The target is an ArpU family transcriptional regulator from Bacillaceae.

Target sequence: MNQLSFLNTSISKEAKRQAEKLMSRYKVLDALIESRKLDLEPRMTQNPEPSEIQRGNQFYSSVENTVMTEFEIEEYVRTKRKLSLIYDSLKPEQQKIWDHRYINGKYDTDVHYDLDIRRRTYYRLKREMVAIVAESFGFNENKISGTK

Starting binder sequence: EEEEEEEEEEELEELEEELLEMMRELFLQLQLYEVEIAEDEDDEDGEENIRIYNQLRPRLKEVMVAYLEVKRLRQQQ

Computed backbone of the complex, before any changes:
């Protein structure tokens, strides 16, 4: 059994899929964070507090939406920070693979050709990188634990 | 009397943390479905992903409401 913490190249197809989805999301996280921050800003003009415009339970729904939006911002920031730490720790070739494959959305065949990386080496580097992301977000094992 | 209050406070603190972790896990799943929906919008799997996404959002809101109630109780003690 290859028991080193990152000899995790045998991850499940689902864990691989989940990790790759997050790697693709990396490029839009800043925009999502800023968009949600704008949703928190008051509209403008003078005093548009929800309590001044009361419609049944609309005020309570607005408070819940504000709390949810603040939570979402925090979680997008957390996701971005985890992905950034992983990205910065990768080999230069892996960073280029992440840029082309997951940020720019190119197909694998185009990426290893454009980067002049042998096909076997390309898939090994990609698999290692994806496994690190999957481990960091717990896609391999968190399904069973985490009750307490 | 004071020991009972400390035990209740510890139980509420533990419950609050559990609810927050549930919210984080649910939101991580929502993020994954957001990516899938954006990539597979015209696919049959895209319709199933949208359905699941729409089921998860109300559950996140339910957990958030419970989380906020526990926080309120902790402040009132």
């Amino acid at each position: 059994m290859n028991q080193l913490s990152f000899l995790n190249t045998s991850i499940s197809k689902e864990a691989k899929r989940q990790a790759e989805k997050l790697m693709s999301r990396y490029k839009v996280l800043d925009a999502l964070i800023e968009s949600r921050k704008l949703d928190l800003e008051p509209r403008m003009t003078q005093n548009p507090e929800p309590s001044e415009i009361q419609r049944g339970n609309q005020f309570y729904s607005s408070v819940e939406n504000t709390v949810m939006t603040e939570f979402e911002i925090e979680e997008y920031v957390r996701t971005k920070r985890k992905l950034s730490l992983i990205y910065d720790s990768l080999k230069p070739e892996q960073q280029k693979i992440w840029d082309h494959r997951y940020i720019n959305g190119k197909y694998d065949t185009d990426v290893h050709y454009d980067l002049d990386i042998r096909r076997r080496t390309y898939y090994r580097l990609k698999r290692e990188m994806v496994a690190i992301v999957a481990e960091s977000f717990g896609f391999n094992e968190n399904k069973i634990s985490g009750t307490k | 009397e004071e020991e009972e209050e400390e035990e209740e406070e510890e139980e509420l603190e533990e419950l609050e943390e559990e609810l927050l972790e549930m919210m984080r896990e649910l939101f991580l799943q929502l993020q994954l479905y957001e990516v899938e929906i954006a990539e597979d919008e015209d696919d049959e799997d895209g319709e199933e992903n949208i359905r699941i996404y729409n089921q998860l959002r109300p559950r996140l809101k339910e957990v958030m409401v419970a989380y906020l109630e526990v926080k309120r109780l902790r402040q009132q003690q």

All structures and outcomes described here are computed predictions, not measurements, and real binding may differ.

## Trial 1: Pro58 to alanine

The variant with alanine in place of the binder's Pro58 is predicted to bind better and becomes the reference, on which further edits are made. Neither residue makes steady contact with the target, and binder Gln31 loses its hydrogen bond and packing with target Arg25, so the contacts do not explain the gain. Position 58 lies in the second helix, which alanine may stabilize by restoring the backbone hydrogen bond donor that proline lacks.

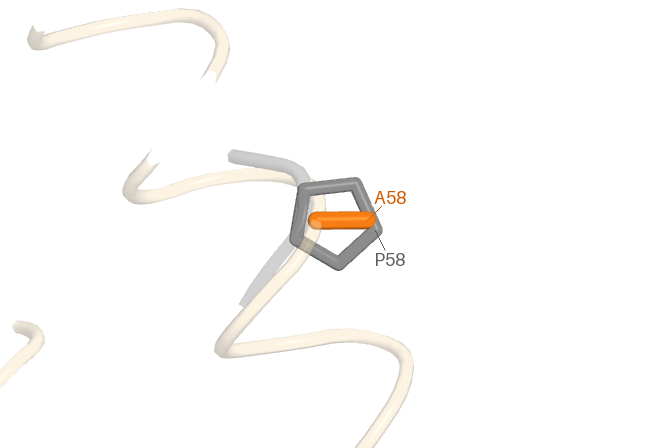
Alanine (orange) in place of binder Pro58 (gray), with no target residue (otherwise blue) near enough to be drawn. The close-ups each come from a single predicted structure, whose polar contacts are dashed; the text counts only contacts that most of the models share.

## Trial 2: Leu20 to tyrosine

With tyrosine in place of Leu20, the binder's hold on the target is expected to stay about the same, and the reference is unchanged. In the first helix, leucine only grazes target Phe71, whereas tyrosine rests against it. Binder Lys61 gains contacts with target Phe59 and Tyr60, while binder Leu28 loses target Leu22. These changes bring no evident net benefit.

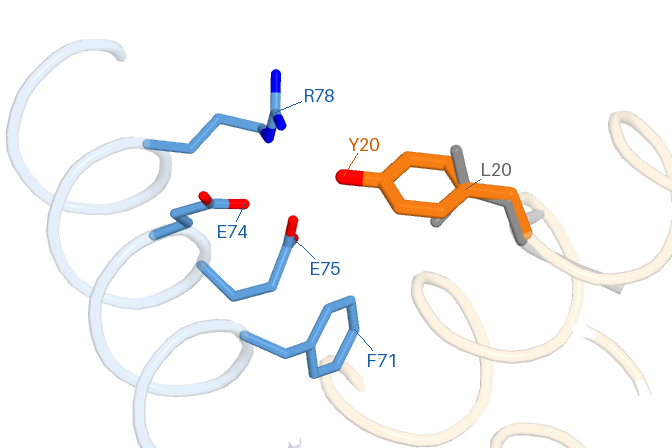
Tyrosine in place of binder Leu20, with target Phe71, Glu74, Glu75 and Arg78.

## Trial 3: Arg24 to asparagine

In this binder, asparagine in place of Arg24 reduces predicted binding and is discarded. The first-helix arginine lies against target Phe71 and Glu75 and forms a salt bridge with the latter, despite the nearby positive charge of target Arg78. Asparagine scarcely reaches any of them, which suggests that it is too short for this site.

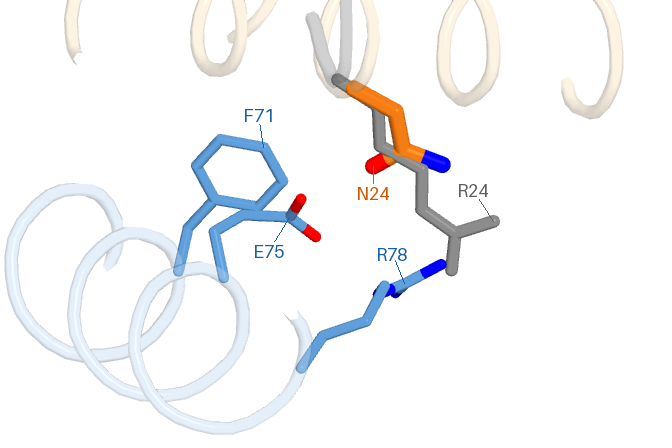
Asparagine in place of binder Arg24, with target Phe71, Glu75 and Arg78.

## Trial 4: Val35 to methionine

With methionine in place of Val35, the binder is predicted to track the reference closely, and the edit is not adopted. Both side chains extend from the first helix to lie against target Lys21 and Arg25. The longer methionine finds no new partner, and neighboring binder Glu34 loses its packing against target Arg25.

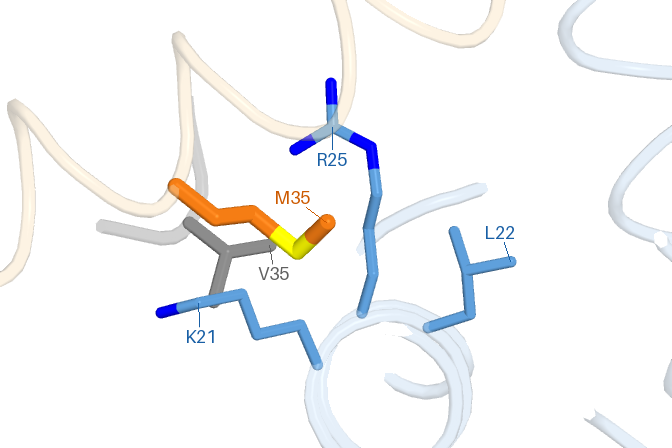
Methionine in place of binder Val35, with target Lys21, Leu22 and Arg25.

## Trial 5: Glu34 to tyrosine

The variant with tyrosine in place of binder Glu34 is predicted to bind far worse and is dropped. The first-helix glutamate packs against target Arg25, forms a salt bridge with it and hydrogen bonds to target Tyr76. Tyrosine keeps only a glancing contact with that arginine, and binder Leu28 loses target Leu22. The bulky ring probably cannot reproduce glutamate's polar contacts.

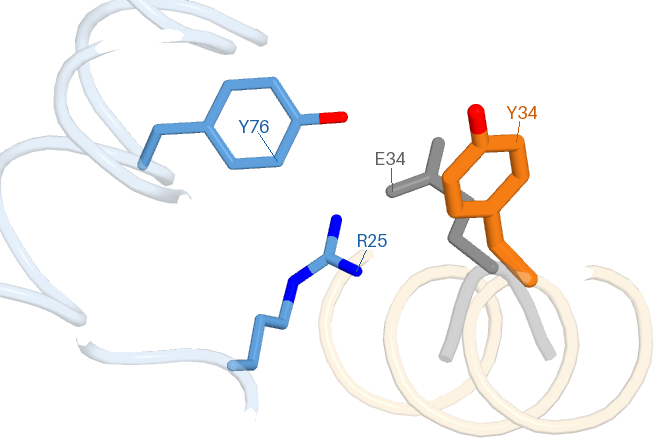
Tyrosine in place of binder Glu34, with target Arg25 and Tyr76.

## Trial 6: Leu32 to lysine

With lysine in place of Leu32, the binder's hold is expected to loosen greatly, so leucine stays. From the first helix, leucine nestles among target Gln18, Lys21, Leu22 and Phe139. Of these, lysine retains only Gln18, instead forming a salt bridge with target Glu14 near the like charge of target Arg17. Binder Leu28 also parts from target Leu22. The new ion pair apparently cannot repay the lost hydrophobic packing.

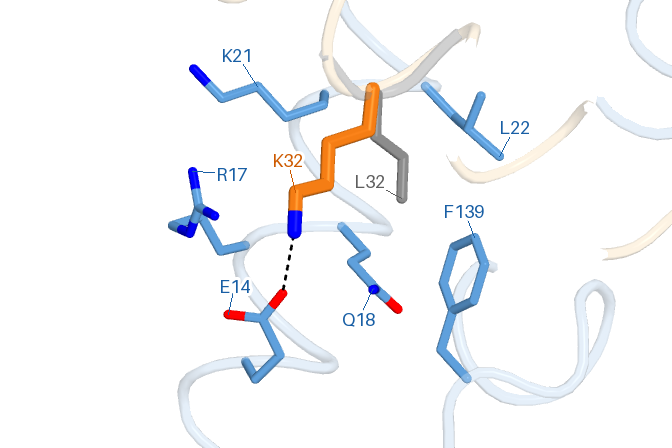
Lysine in place of binder Leu32, with target Glu14, Arg17, Gln18, Lys21, Leu22 and Phe139.

## Trial 7: Glu34 to arginine

In this binder, arginine in place of Glu34 weakens computed binding and is not retained. The salt bridge to target Arg25 and the hydrogen bond to target Tyr76 both disappear. The new side chain hardly meets Arg25, plausibly because their charges repel. Binder Gln31 regains its hydrogen bond to that target arginine without making up the deficit.

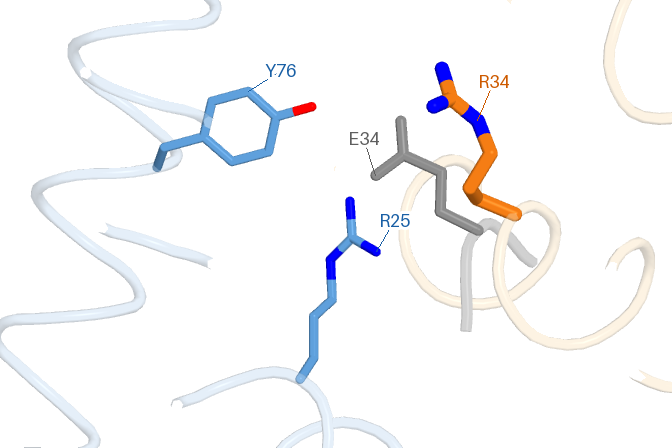
Arginine in place of binder Glu34, with target Arg25 and Tyr76.

## Trial 8: Val35 to glutamate

As long as it carries glutamate in place of Val35, the binder is expected to underperform the reference, so valine remains. Glutamate preserves the packing against target Lys21 and Arg25 and adds a salt bridge to Arg25, against which binder Gln31 now also rests. These contacts do not account for the decline. One possibility is the cost of partly burying a charge beside the binder's acidic Glu34 and Glu36.

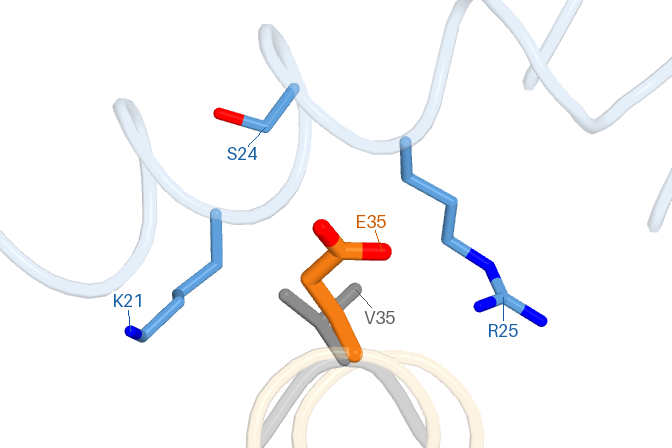
Glutamate in place of binder Val35, with target Lys21, Ser24 and Arg25.

## Trial 9: Arg24 to tryptophan

The variant with tryptophan in place of binder Arg24 is rejected, with much poorer predicted binding. Tryptophan still contacts target Phe71, but a hydrogen bond replaces the packing and salt bridge with target Glu75. In the second helix, binder Arg57 and Lys61 gain target Met68, while binder Met64 loses target Glu64. A rigid, neutral ring seems a poor substitute for a flexible, positive chain lying along target Glu75.

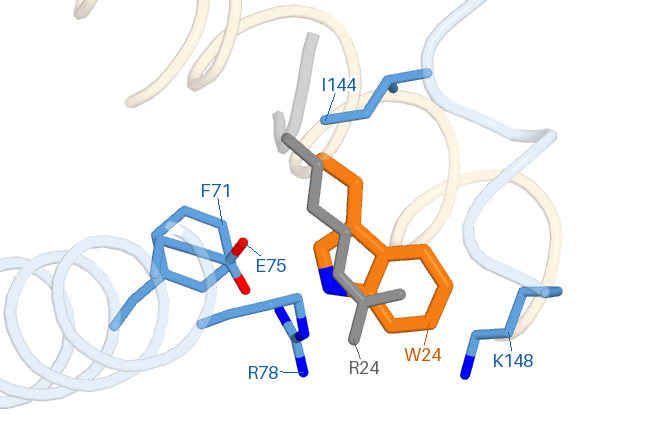
Tryptophan in place of binder Arg24, with target Phe71, Glu75, Arg78, Ile144 and Lys148.

## Trial 10: Glu36 to glycine

With glycine in place of Glu36, the binder's modelled grip holds roughly steady, and the reference stands. This first-helix position gives up salt bridges to target Arg17 and Lys21, and binder Glu34 loses packing against target Arg25. Meanwhile, binder Gln31 engages target Arg25, and binder Leu20 settles against target Phe71. Either the salt bridges contribute little or the gains offset them.

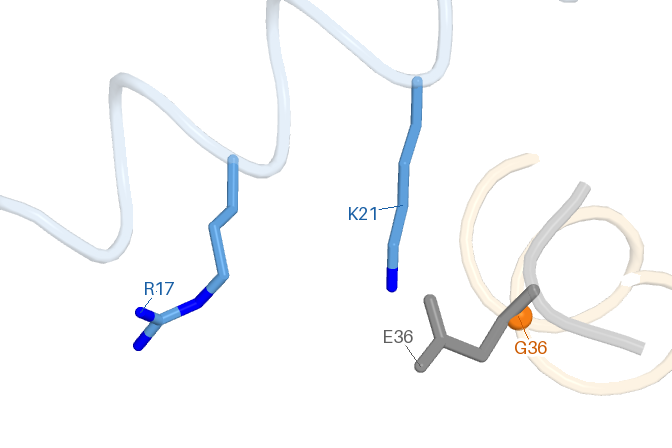
Glycine in place of binder Glu36, with target Arg17 and Lys21.

## Trial 11: Leu28 to glutamate

In this binder, glutamate in place of Leu28 sharply reduces predicted binding and is discarded. The first-helix leucine covers a hydrophobic patch formed by target Leu22, Phe137 and Phe139, whereas glutamate merely brushes Phe137. A carboxylate is costly to remove from water and probably cannot settle on this surface. New contacts of binder Lys61 with target Met68 and binder Val65 with target Glu64 do not compensate.

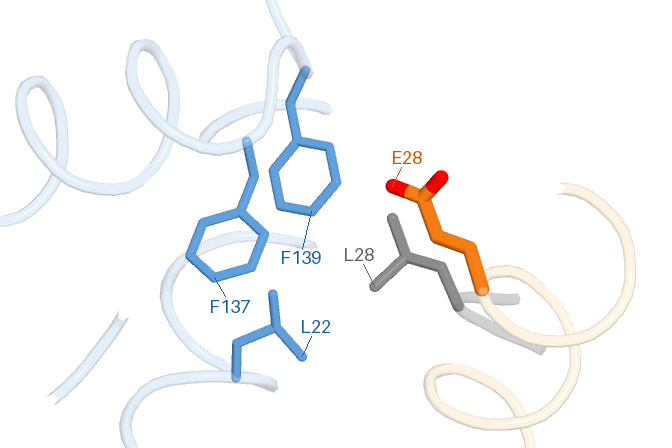
Glutamate in place of binder Leu28, with target Leu22, Phe137 and Phe139.

## Trial 12: Glu34 to glutamine

With glutamine in place of Glu34, the binder is expected to perform much like the reference, which keeps glutamate. Glutamine forfeits the salt bridge but still packs against target Arg25, and it hydrogen bonds to both that residue and target Tyr76. Binder Gln31 also gains packing and a hydrogen bond with target Arg25. Shape and hydrogen bonding thus appear to matter more here than negative charge.

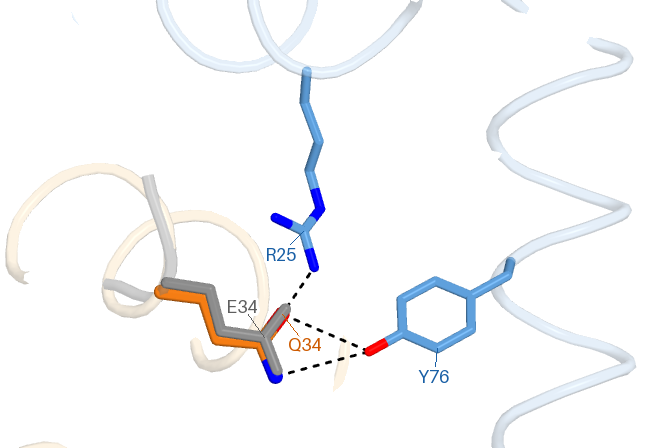
Glutamine in place of binder Glu34, with target Arg25 and Tyr76.

## Trial 13: Glu34 to isoleucine

The variant with isoleucine in place of binder Glu34 is computed to bind worse and is dropped. The nonpolar side chain makes only marginal contact with target Arg25 and cannot hydrogen bond to target Tyr76. Binder Gln31 gains the same contacts as in the glutamine variant, so the difference likely arises at position 34 itself.

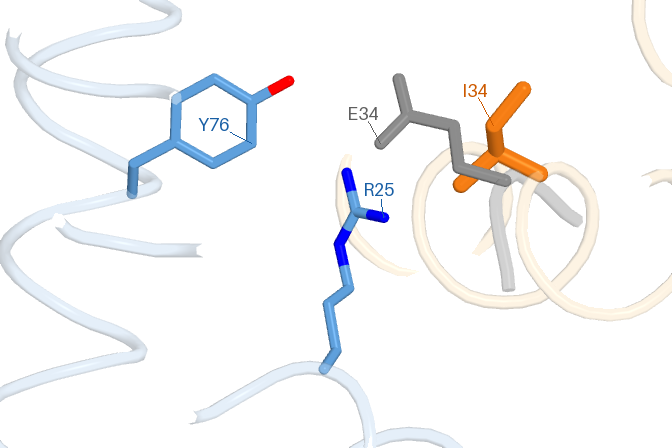
Isoleucine in place of binder Glu34, with target Arg25 and Tyr76.

## Trial 14: Arg24 to lysine

With lysine in place of Arg24, the binder's predicted hold is essentially unchanged, and arginine is retained. Lysine likewise lies against target Phe71 and Glu75, near target Arg78, although it lacks the salt bridge. Taken with asparagine and tryptophan, this suggests that a long, flexible, positive side chain packing against both partners matters more than the bridge itself.

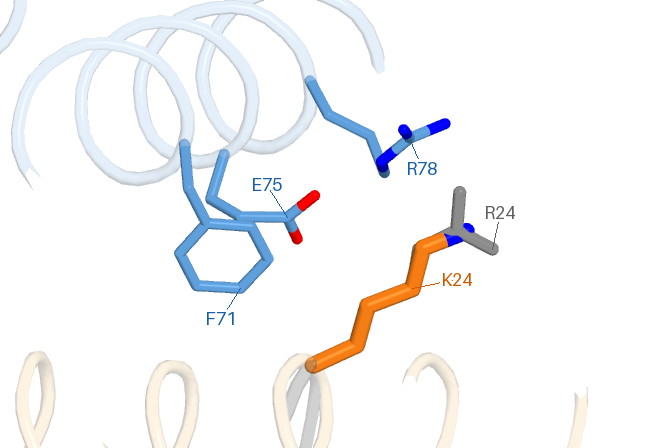
Lysine in place of binder Arg24, with target Phe71, Glu75 and Arg78.

## Trial 15: Leu32 to histidine

In this binder, histidine in place of Leu32 greatly weakens modelled binding and is rejected. Histidine rests against target Arg17 and Gln18, abandoning leucine's contacts with target Lys21, Leu22 and Phe139. Binder Leu28 also loses target Leu22 and Phe139. As with lysine, a polar residue here seems to disturb the neighboring hydrophobic packing as well as its own.

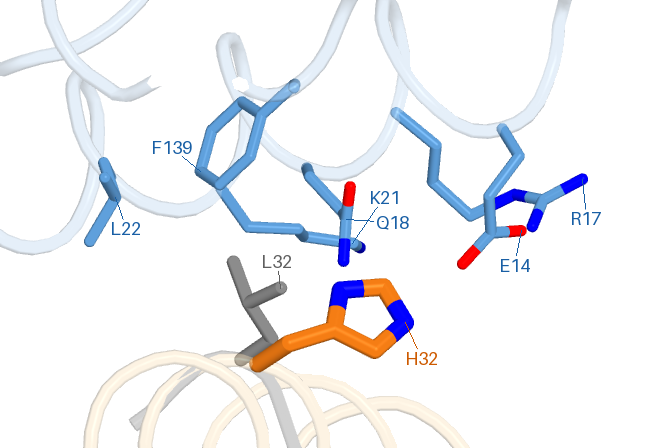
Histidine in place of binder Leu32, with target Glu14, Arg17, Gln18, Lys21, Leu22 and Phe139.

## Trial 16: Leu32 to isoleucine

As long as it carries isoleucine in place of Leu32, the binder is predicted to outbind the reference, and the edit is kept. Isoleucine preserves the contacts with target Gln18, Lys21, Leu22 and Phe139. Elsewhere, binder Leu20 gains target Phe71 and binder Met64 loses target Val67. The contacts alone do not explain the improvement, though isoleucine's different branching may fit the same site more closely.

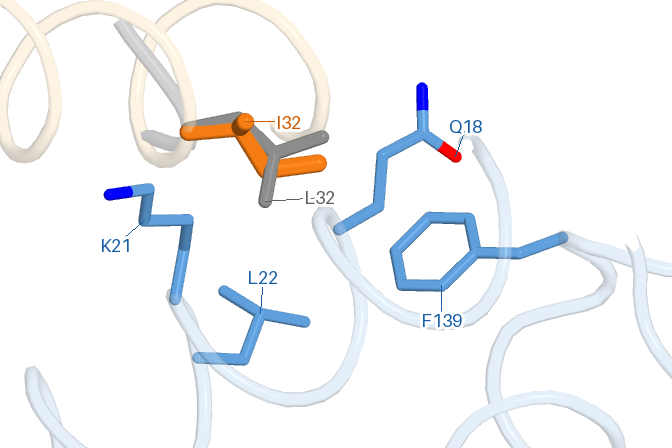
Isoleucine in place of binder Leu32, with target Gln18, Lys21, Leu22 and Phe139.

## The resulting design and its interface

The best design overall carries alanine in place of Pro58 and isoleucine in place of Leu32. It is predicted to bind better than the starting design, and its interface is modelled with confidence.

Final binder sequence: EEEEEEEEEEELEELEEELLEMMRELFLQLQIYEVEIAEDEDDEDGEENIRIYNQLRARLKEVMVAYLEVKRLRQQQ

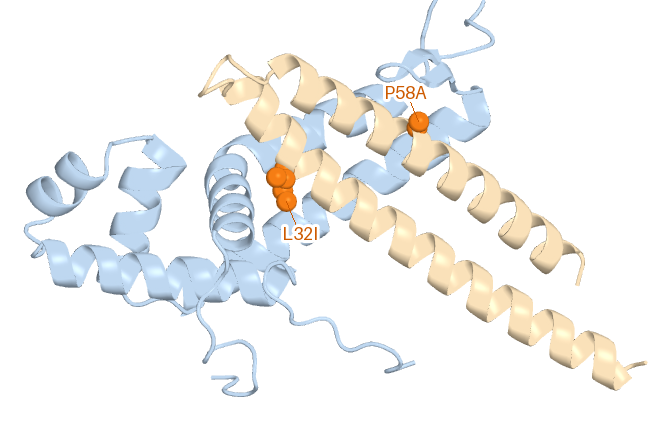
The final complex, with the target pale blue, the binder pale orange and the side chains of binder Ile32 and Ala58 as orange spheres.

The predictions favor an interface carried by binder positions 24, 28, 32 and 34 in the first helix. Leucine at 28 and isoleucine, ahead of leucine, at 32 suit the hydrophobic patch around target Leu22 and Phe139. Position 24 favors arginine or lysine lying across target Phe71 and Glu75, and position 34 favors glutamate or glutamine making polar contacts around target Arg25 and Tyr76. In the second helix, alanine is preferred to proline at 58, away from the target. Binder Met23, Phe27, Gln31, Arg57, Leu60, Lys61, Met64 and Leu68 also line the interface, but their preferences are untested.

The predictions disfavor glutamate at binder position 28, lysine or histidine at 32, asparagine or tryptophan at 24, and tyrosine, arginine or isoleucine at 34. Tyrosine at 20, methionine at 35 and glycine at 36 are tolerated without benefit. A new salt bridge is not enough to recommend an edit, since lysine at 32 and glutamate at 35 each form one and still lower predicted binding.